The site on this target, a bacterial DUF4365 domain-containing protein, poses a mixed chemical problem. Its strands carry acidic side chains and an arginine among nonpolar residues, and a neighbouring helix presents methionine, valine and tryptophan. A binder must cover the greasy surface without burying charges that lack a partner. All structures and outcomes here are computed from a model of the interface, and none is measured.

Target sequence: MFDYGIDGEVEFRDNSGQPSGRKIYVQLKSGNSYLRTRRSDGREIFDVKHERHLEYWLSQPVDVFLVIRQTDERTGEQTIRWMNVTSYLKNRSDKQSRQIVFDGEPLTMKAVWTLRDDYFPRRSSS

Starting binder, a nanobody: QVQLVESGGGLVQAGGSLRLSCAASGSTEPFQWMGWYRQAPGKQRELVAAILLEGLTIYADSVKGRFTLSRDNAKNTVYLQMNSLKPEDTAVYYCNVITRYEYWGQGTQVTVSS

Backbone model:
């Protein structure tokens, strides 16, 4: 299946606004059909059609983030959430599941700052 | 209501450059997304580049290293500098902006001749 978005690359800028060389890859999904509520626990699930897609994400040289854009059908309002799917896949107990529990957070300035701080932690002199 | 004014398209020879502009006005809300999509005849619309908030810029693989997206926050304007243009870059380029809602520009034609 061809996606509606394009896998893209994001390079973070450092605290001085300069290119940092630190990058992530992005898989963008736009639409309301990419997440379902799992009956057993109420969690939001992103279903992957083929296990090869999970392997592809894990094989990338940098982390892959799943970005999901949804539209509220009543109001037209847009919600954008994102999740480090590489880290999720590496840390989950069921390595063969084609269900991703989507715990993506809203794309906000705080979320971006938090992620950049993970890449560019402040160093103290000691 | 957000209003978008696009400019900068045109005809250029392969290897040349163009700079697209999209000025956004009329929003009282922060921009979550400002960027560009493109659509060639008979193809689906595809992301070219976008700035998420102030610091997160996404580029499609096909344009990395050739296109540069930048933003002038004082003018709420994004610029797409397109260098080393190829015939396969020929498309209508659409400004796309998200605040609380999604907005699209009218499109500007970019034609790259061989």
């Amino acid at each position: 299946m061809f996606d509606y978005g394009i896998d893209g690359e994001v390079e973070f800028r450092d605290n001085s606004g300069q290119p940092s060389g630190r990058k992530i890859y992005v898989q963008l999904k736009s639409g309301n059909s990419y997440l379902r509520t799992r009956r057993s626990d109420g969690r939001e699930i992103f279903d992957v059609k083929h296990e090869r897609h999970l392997e592809y994400w894990l094989s990338q040289p940098v982390d892959v983030f799943l970005v999901i854009r949804q539209t509220d059908e009543r109001t037209g309002e847009q919600t954008i959430r994102w999740m480090n799917v590489t880290s999720y896949l590496k840390n989950r107990s069921d390595k063969q599941s084609r269900q991703i529990v989507f715990d993506g957070e809203p794309l906000t300035m705080k979320a971006v700052w938090t992620l950049r701080d993970d890449y560019f932690p402040r160093r103290s002199s000691s | 209501q957000v209003q978008l004014v696009e400019s900068g398209g045109g005809l250029v020879q392969a290897g040349g450059s163009l700079r697209l502009s999209c000025a956004a006005s009329g929003s009282t809300e922060p921009f979550q997304w400002m960027g560009w999509y493109r659509q060639a005849p008979g193809k689906q619309r595809e992301l070219v580049a976008a700035i998420l908030l102030e610091g997160l810029t996404i580029y499609a693989d096909s344009v990395k290293g050739r296109f540069t997206l930048s933003r002038d926050n004082a003018k709420n304007t994004v610029y797409l500098q397109m260098n080393s243009l190829k015939p396969e870059d020929t498309a209508v380029y659409y400004c796309n902006v998200i605040t609380r809602y999604e907005y699209w520009g009218q499109g500007t034609q970019v034609t790259v001749s061989s």

Numbering is sequential along each chain and follows no antibody scheme. All mutations are in the binder. Initially, its CDR2 loop lies against the target's strands and helix, while CDR3 meets target residues Arg69 and Gly76 to Gln78.

## Design 1

Mutating Tyr101 to Lys in CDR3 is predicted to destabilize the complex. The tyrosine rests against target Gly76 and Glu77. Lysine offers a charge complementary to that glutamate but gives up a flat ring, which may matter more. The variant has no reliable pose, so the starting sequence remains the best design so far.

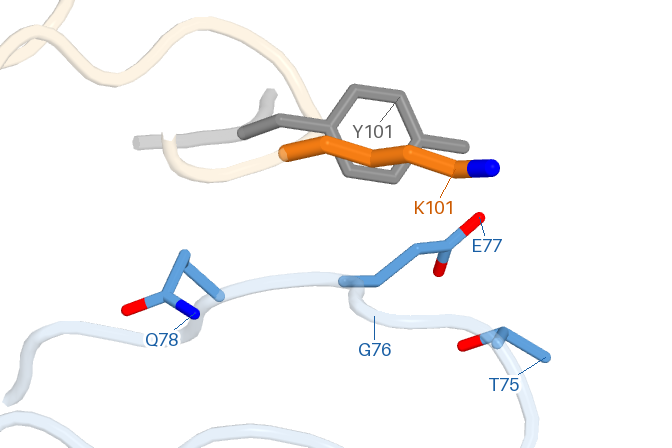
Tyr101 to Lys near target Gly76 and Glu77, with the old side chain gray, the new one orange and target residues blue. These views use one predicted model apiece and draw its polar contacts as dashes; the text follows the consensus of the predictions, so the two can differ.

## Design 2

Thr57 to Ile, Tyr101 to Arg and Glu102 to Tyr together give a large predicted loss. The variant cannot be placed with confidence. Binder Thr57 only grazes the target, whereas Glu102 forms a salt bridge with target Arg69 that tyrosine cannot replace. That is a plausible cost, though it is not isolated.

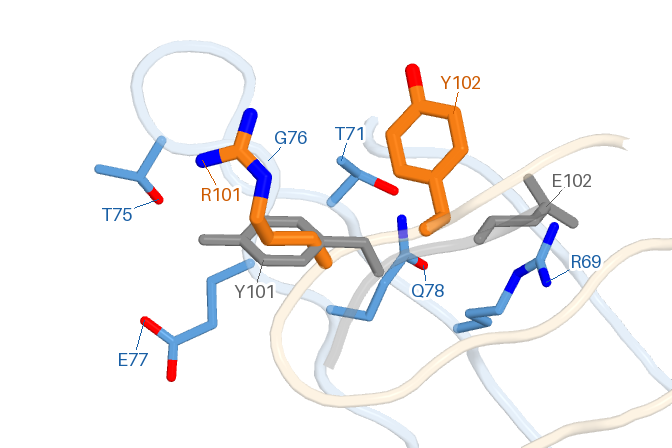
Tyr101 to Arg and Glu102 to Tyr, with target Arg69, Glu77 and Gln78.

## Design 3

With Leu52 to Thr, Leu56 to Thr and Arg100 to Tyr, the binder is predicted to bind much worse. Leu52 normally meets target Leu107, Leu56 nestles among target Val10, Phe12 and Trp82, and Arg100 pairs with target Glu77. Smaller, polar threonines and the missing charge could each contribute, and the new pose is too uncertain to distinguish them.

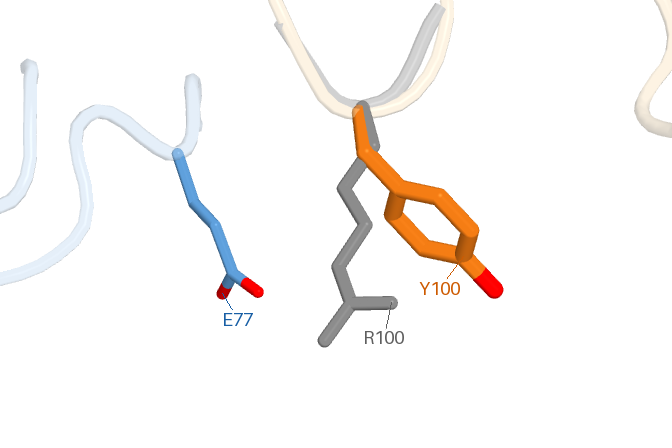
Arg100 to Tyr beside target Glu77, with the variant superimposed on the earlier pose.

## Design 4

Leu53 to Gly, Gly55 to Leu and Arg100 to Asn make a poorer predicted binder. Glycine removes a side chain that touches target Leu107, Thr108 and Met109, and neutral asparagine cannot keep the salt bridge to target Glu77. Binder Gly55 has no steady contact to lose, and without a dependable pose the new leucine's role is unknown.

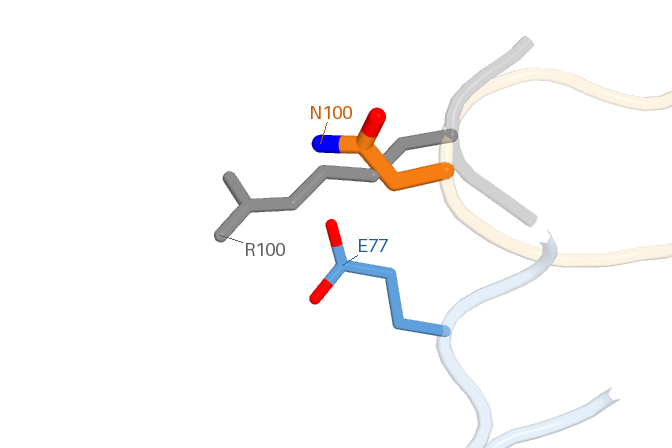
Arg100 to Asn beside target Glu77.

## Design 5

The modelled interaction gets weaker when Leu52 alone is mutated to Tyr. Leucine makes a nonpolar contact with target Leu107, and a longer, rigid ring with a hydroxyl may not fit the same space. This is an inference, since the variant's placement is unresolved.

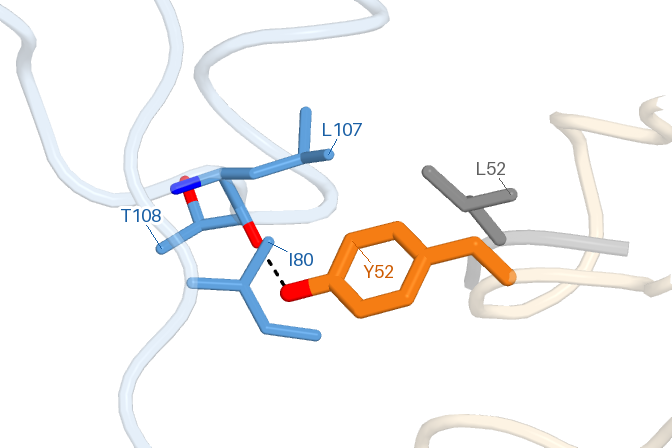
Leu52 to Tyr near target Ile80, Leu107 and Thr108.

## Design 6

Combining Glu54 to Met, Thr57 to Tyr and Ile98 to Glu is predicted to destabilize the complex greatly. Binder Glu54 lies against target Met109, and Ile98 against target Gln78. Putting a charge in place of that isoleucine could be costly, but no trustworthy pose emerges and no single mutation can be blamed.

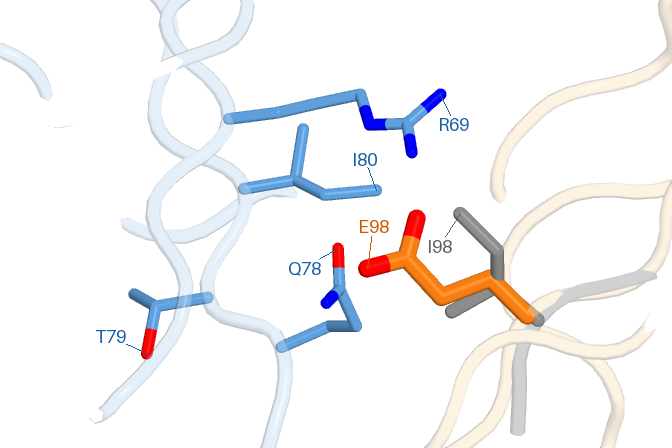
Ile98 to Glu near target Arg69, Gln78 and Ile80, with the variant superimposed on the earlier pose.

## Design 7

Ile58 to Phe, in CDR2, leaves predicted binding about the same. Isoleucine touches target Gly8, whereas the larger ring reaches target Asp7 and Val26 instead. One patch of contact appears to be traded for another, and the mutation is not kept.

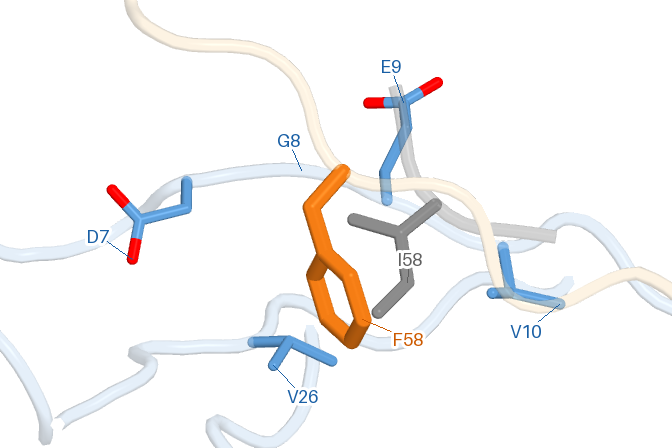
Ile58 to Phe with target Asp7, Gly8 and Val26.

## Design 8

Shortening Gln32 to Ser in CDR1 brings a predicted loss. The glutamine only brushes target Gln78, Ile80 and Leu107, and the variant has no well-defined pose. Such light contacts do not readily explain the result.

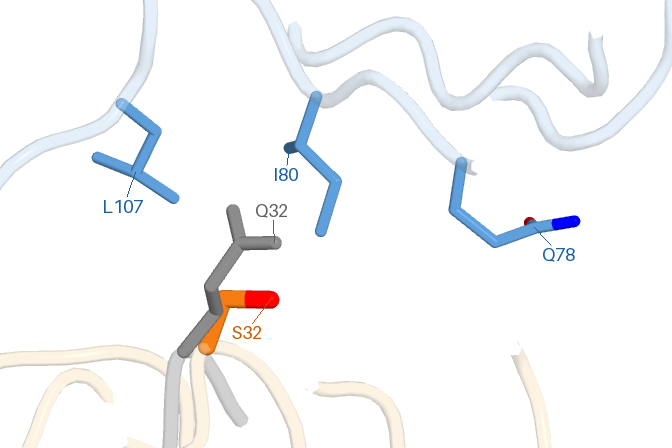
Gln32 to Ser near target Gln78, Ile80 and Leu107.

## Design 9

Thr28 to Asp, Gly55 to Val and Tyr101 to Arg produce essentially no change in predicted binding. Binder position 28 stays out of steady contact. Val55 reaches target Met109 as binder Glu54 loses it. Arg101 hydrogen-bonds to the backbone of target Thr75 and still touches Gly76, but no longer covers Glu77. Gains and losses may cancel, and the starting sequence stays the best design so far.

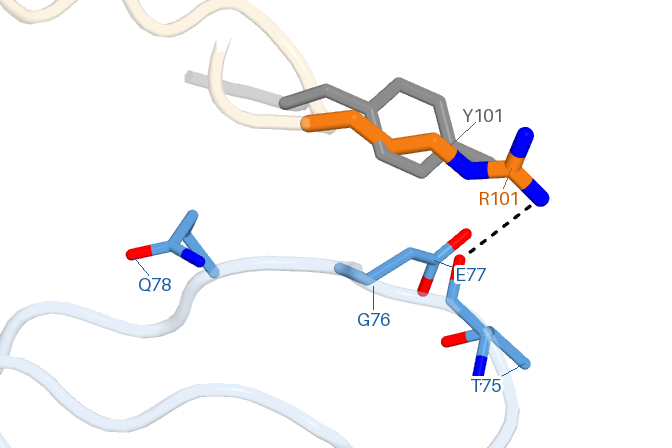
Tyr101 to Arg with target Thr75, Gly76 and Glu77.

## Design 10

The set Leu52 to Tyr, Tyr59 to Phe and Tyr101 to Ile is predicted to bind far worse. No credible pose is found. Tyr52 is already unfavorable alone, and Ile101 removes the ring beside target Gly76 and Glu77. Binder Tyr59 bonds to target Glu9 through its backbone, which phenylalanine could in principle still do.

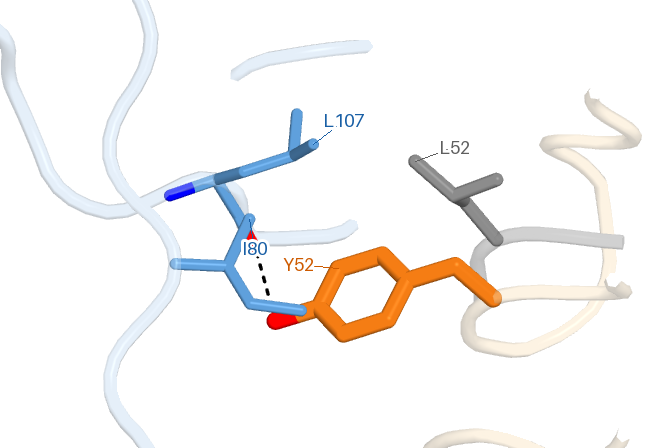
Leu52 to Tyr near target Ile80 and Leu107.

## Design 11

Leu53 to Ala, Ile58 to Phe and Tyr101 to His are together predicted to stabilize the complex. Ala53 keeps contact with target Thr108 while releasing Met109. Phe58 spreads over target Asp7, Gly8, Val10 and Val26. His101 retains a ring against target Gly76 and Glu77 and adds a hydrogen bond to the Thr75 backbone. Binder Gly55 also gains a backbone hydrogen bond with target Arg13.

Since Phe58 alone is neutral, the gain seems to need one or both of the other mutations. All three are carried forward in the new best design so far.

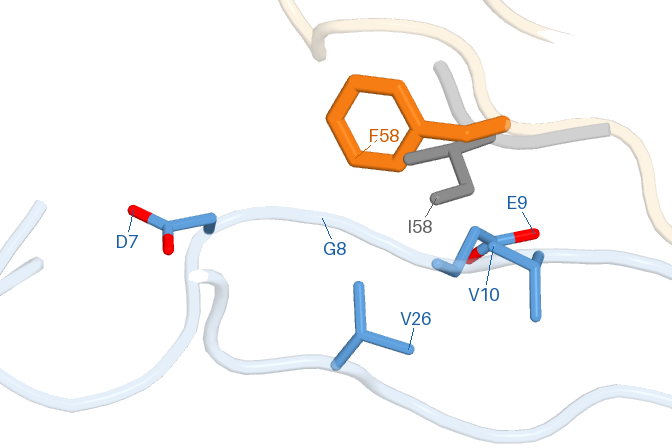
Ile58 to Phe with target Asp7, Gly8, Val10 and Val26.

## Design 12

A large predicted loss follows Trp33 to Ile, Arg100 to Asn and Glu102 to Ile. The tryptophan, in CDR1, covers target Leu28 and Ile80, and the two CDR3 residues form salt bridges to target Glu77 and Arg69. Removing a ring and both charges at once plausibly explains why the binder has no settled position.

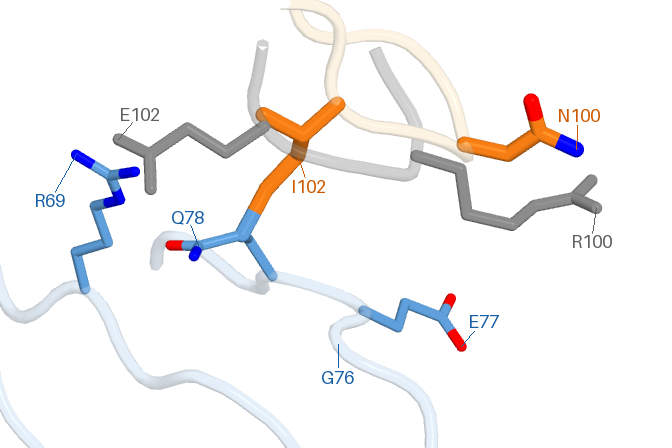
Arg100 to Asn and Glu102 to Ile, with target Arg69, Glu77 and Gln78.

## Design 13

Leu56 to Gln, Tyr59 to Glu and Ile98 to Val yield a much poorer predicted binder. Leu56 now sits among target Val10, Phe12, Trp82 and Val112, nonpolar surroundings ill suited to an amide. Glu59 would bring a like charge near target Glu9, and Val98 trims a side chain touching target Arg69 and Gln78. The pose is uncertain, so these remain possibilities.

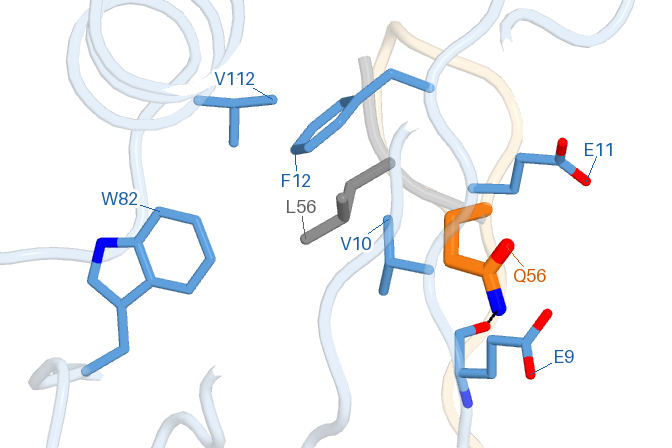
Leu56 to Gln among target Val10, Phe12, Trp82 and Val112.

## Design 14

Mutating Gly55 to Glu in CDR2 gives a predicted gain. In place of glycine's backbone bond to target Arg13, the glutamate lies along target Met109, Val112 and Trp113 and hydrogen-bonds to the tryptophan. Its methylenes can cover nonpolar helix surface while its tip finds a polar partner, which probably explains the benefit. Binder Gln32 also gains a hydrogen bond to the backbone of target Gln78. This becomes the best design so far.

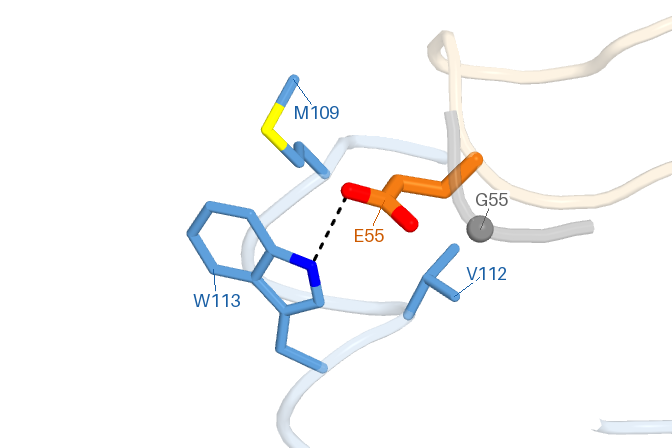
Gly55 to Glu with target Met109, Val112 and Trp113.

## Design 15

With Ala53 to Leu, Phe58 to Ile and His101 to Lys, the modelled interaction gets weaker. Leu53 regains target Met109, but binder Glu55 no longer lies against target Val112 and Trp113, perhaps because the leucine shifts the loop. Ile58 loses target Asp7 and Val26. Lys101 keeps the bond to target Thr75 but leaves Glu77. The effects cannot be separated, and design 14 is retained.

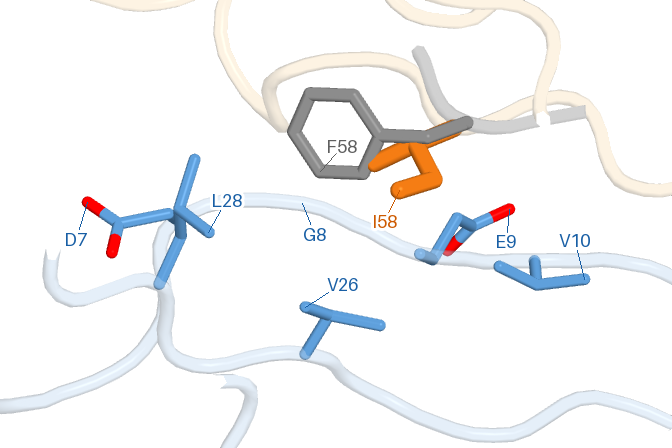
Phe58 to Ile with target Asp7, Gly8, Val10 and Val26.

## Design 16

After Thr57 to Tyr in CDR2, the binder is predicted to bind better. Both side chains merely skim the target around Glu9 and Val10, so the contacts do not explain the gain. The mutation is carried forward. Its presence in design 6 shows how a combination can conceal a change that is favorable in another setting.

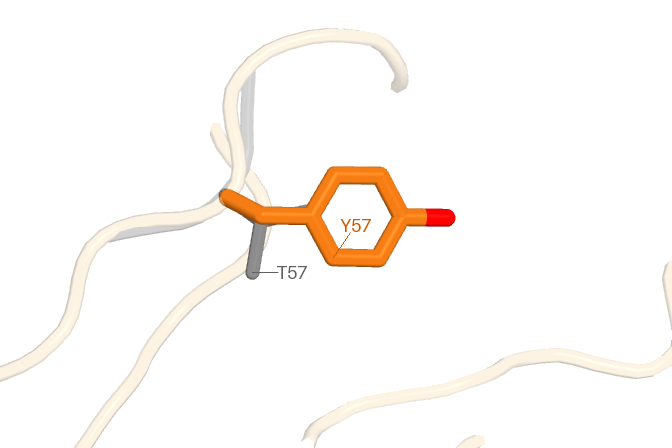
Thr57 to Tyr, with no target residue close enough to be drawn.

## Design 17

Trp33 to Phe, Ile98 to Val and His101 to Tyr make a better predicted binder. Phe33 keeps target Arg69 and Ile80 but releases target Leu28, which binder framework residue Leu47 now touches. Val98 still meets target Gln78, and binder Glu102 gains a hydrogen bond to that glutamine. Tyr101 gives up the bond to target Thr75 while staying against Gly76 and Glu77. Smaller side chains at 33 and 98 may allow closer seating, although no mutation is isolated. All three enter the best design so far.

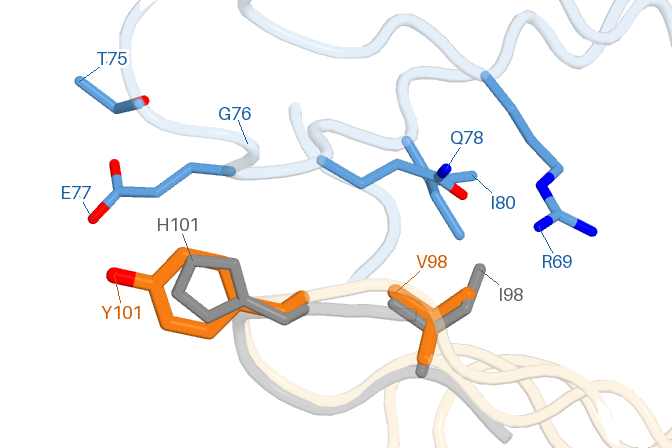
His101 to Tyr and Ile98 to Val, with target Arg69, Gly76, Glu77 and Gln78.

## Design 18

Leu52 to Val is predicted to destabilize the complex severely. Valine still touches target Leu107 and adds Ile80, but contacts shift elsewhere. Binder Tyr37 loses its hydrogen bond to target Arg69, binder Glu55 stops lying against target Trp113, and binder Leu56 leaves target Phe12. New contacts from binder Leu56 and Phe58 apparently do not compensate. Leucine's particular shape may set how the whole binder sits, consistent with the loss on enlarging it to tyrosine.

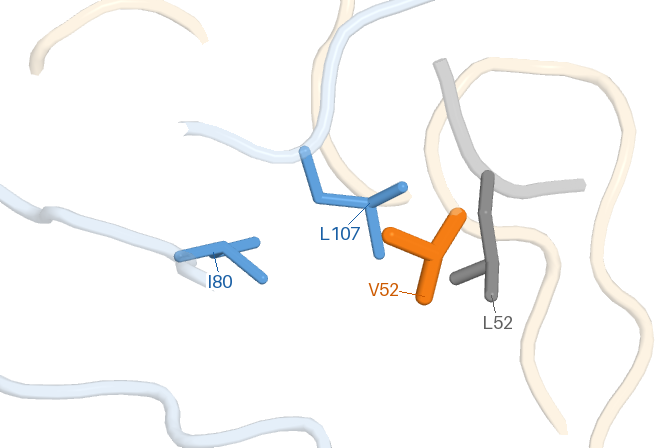
Leu52 to Val near target Ile80 and Leu107.

## The final design and the target's preferences

Design 17 is the best overall, with a confidently modelled interface, and is predicted to bind far better than the start. It carries Trp33 to Phe, Leu53 to Ala, Gly55 to Glu, Thr57 to Tyr, Ile58 to Phe and Ile98 to Val.

Final sequence: QVQLVESGGGLVQAGGSLRLSCAASGSTEPFQFMGWYRQAPGKQRELVAAILAEELYFYADSVKGRFTLSRDNAKNTVYLQMNSLKPEDTAVYYCNVVTRYEYWGQGTQVTVSS

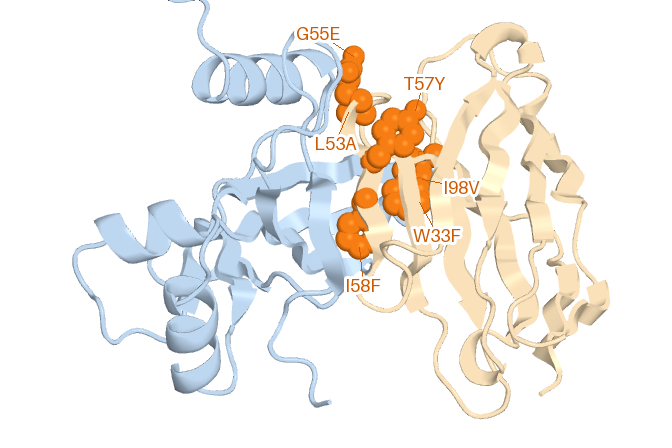
The final complex, with the target pale blue, the binder pale orange and side chains that differ from the start as orange spheres.

In CDR2, the predictions favor leucine at 52 against target Leu107, leucine at 56 in the patch around target Phe12 and Trp82, and glutamate at 55 reaching target Trp113. Tyrosine at 57 and glutamine at 32 are preferred for reasons the contacts leave unclear. Ala53, Phe58, Phe33 and Val98 are supported only in combination.

In CDR3, the predictions favor complementary charges flanking a ring: Arg100 for target Glu77, Glu102 for target Arg69, and tyrosine or histidine at 101 against target Gly76 and Glu77. Framework residues Tyr37 and Lys64, never varied, add polar links to target Arg69 and Glu9.

The changes to avoid are resizing Leu52, shortening Gln32 and placing lysine at 101. Polar residues at 56 and removal of either CDR3 salt bridge also look unfavorable, although these appear only alongside other mutations.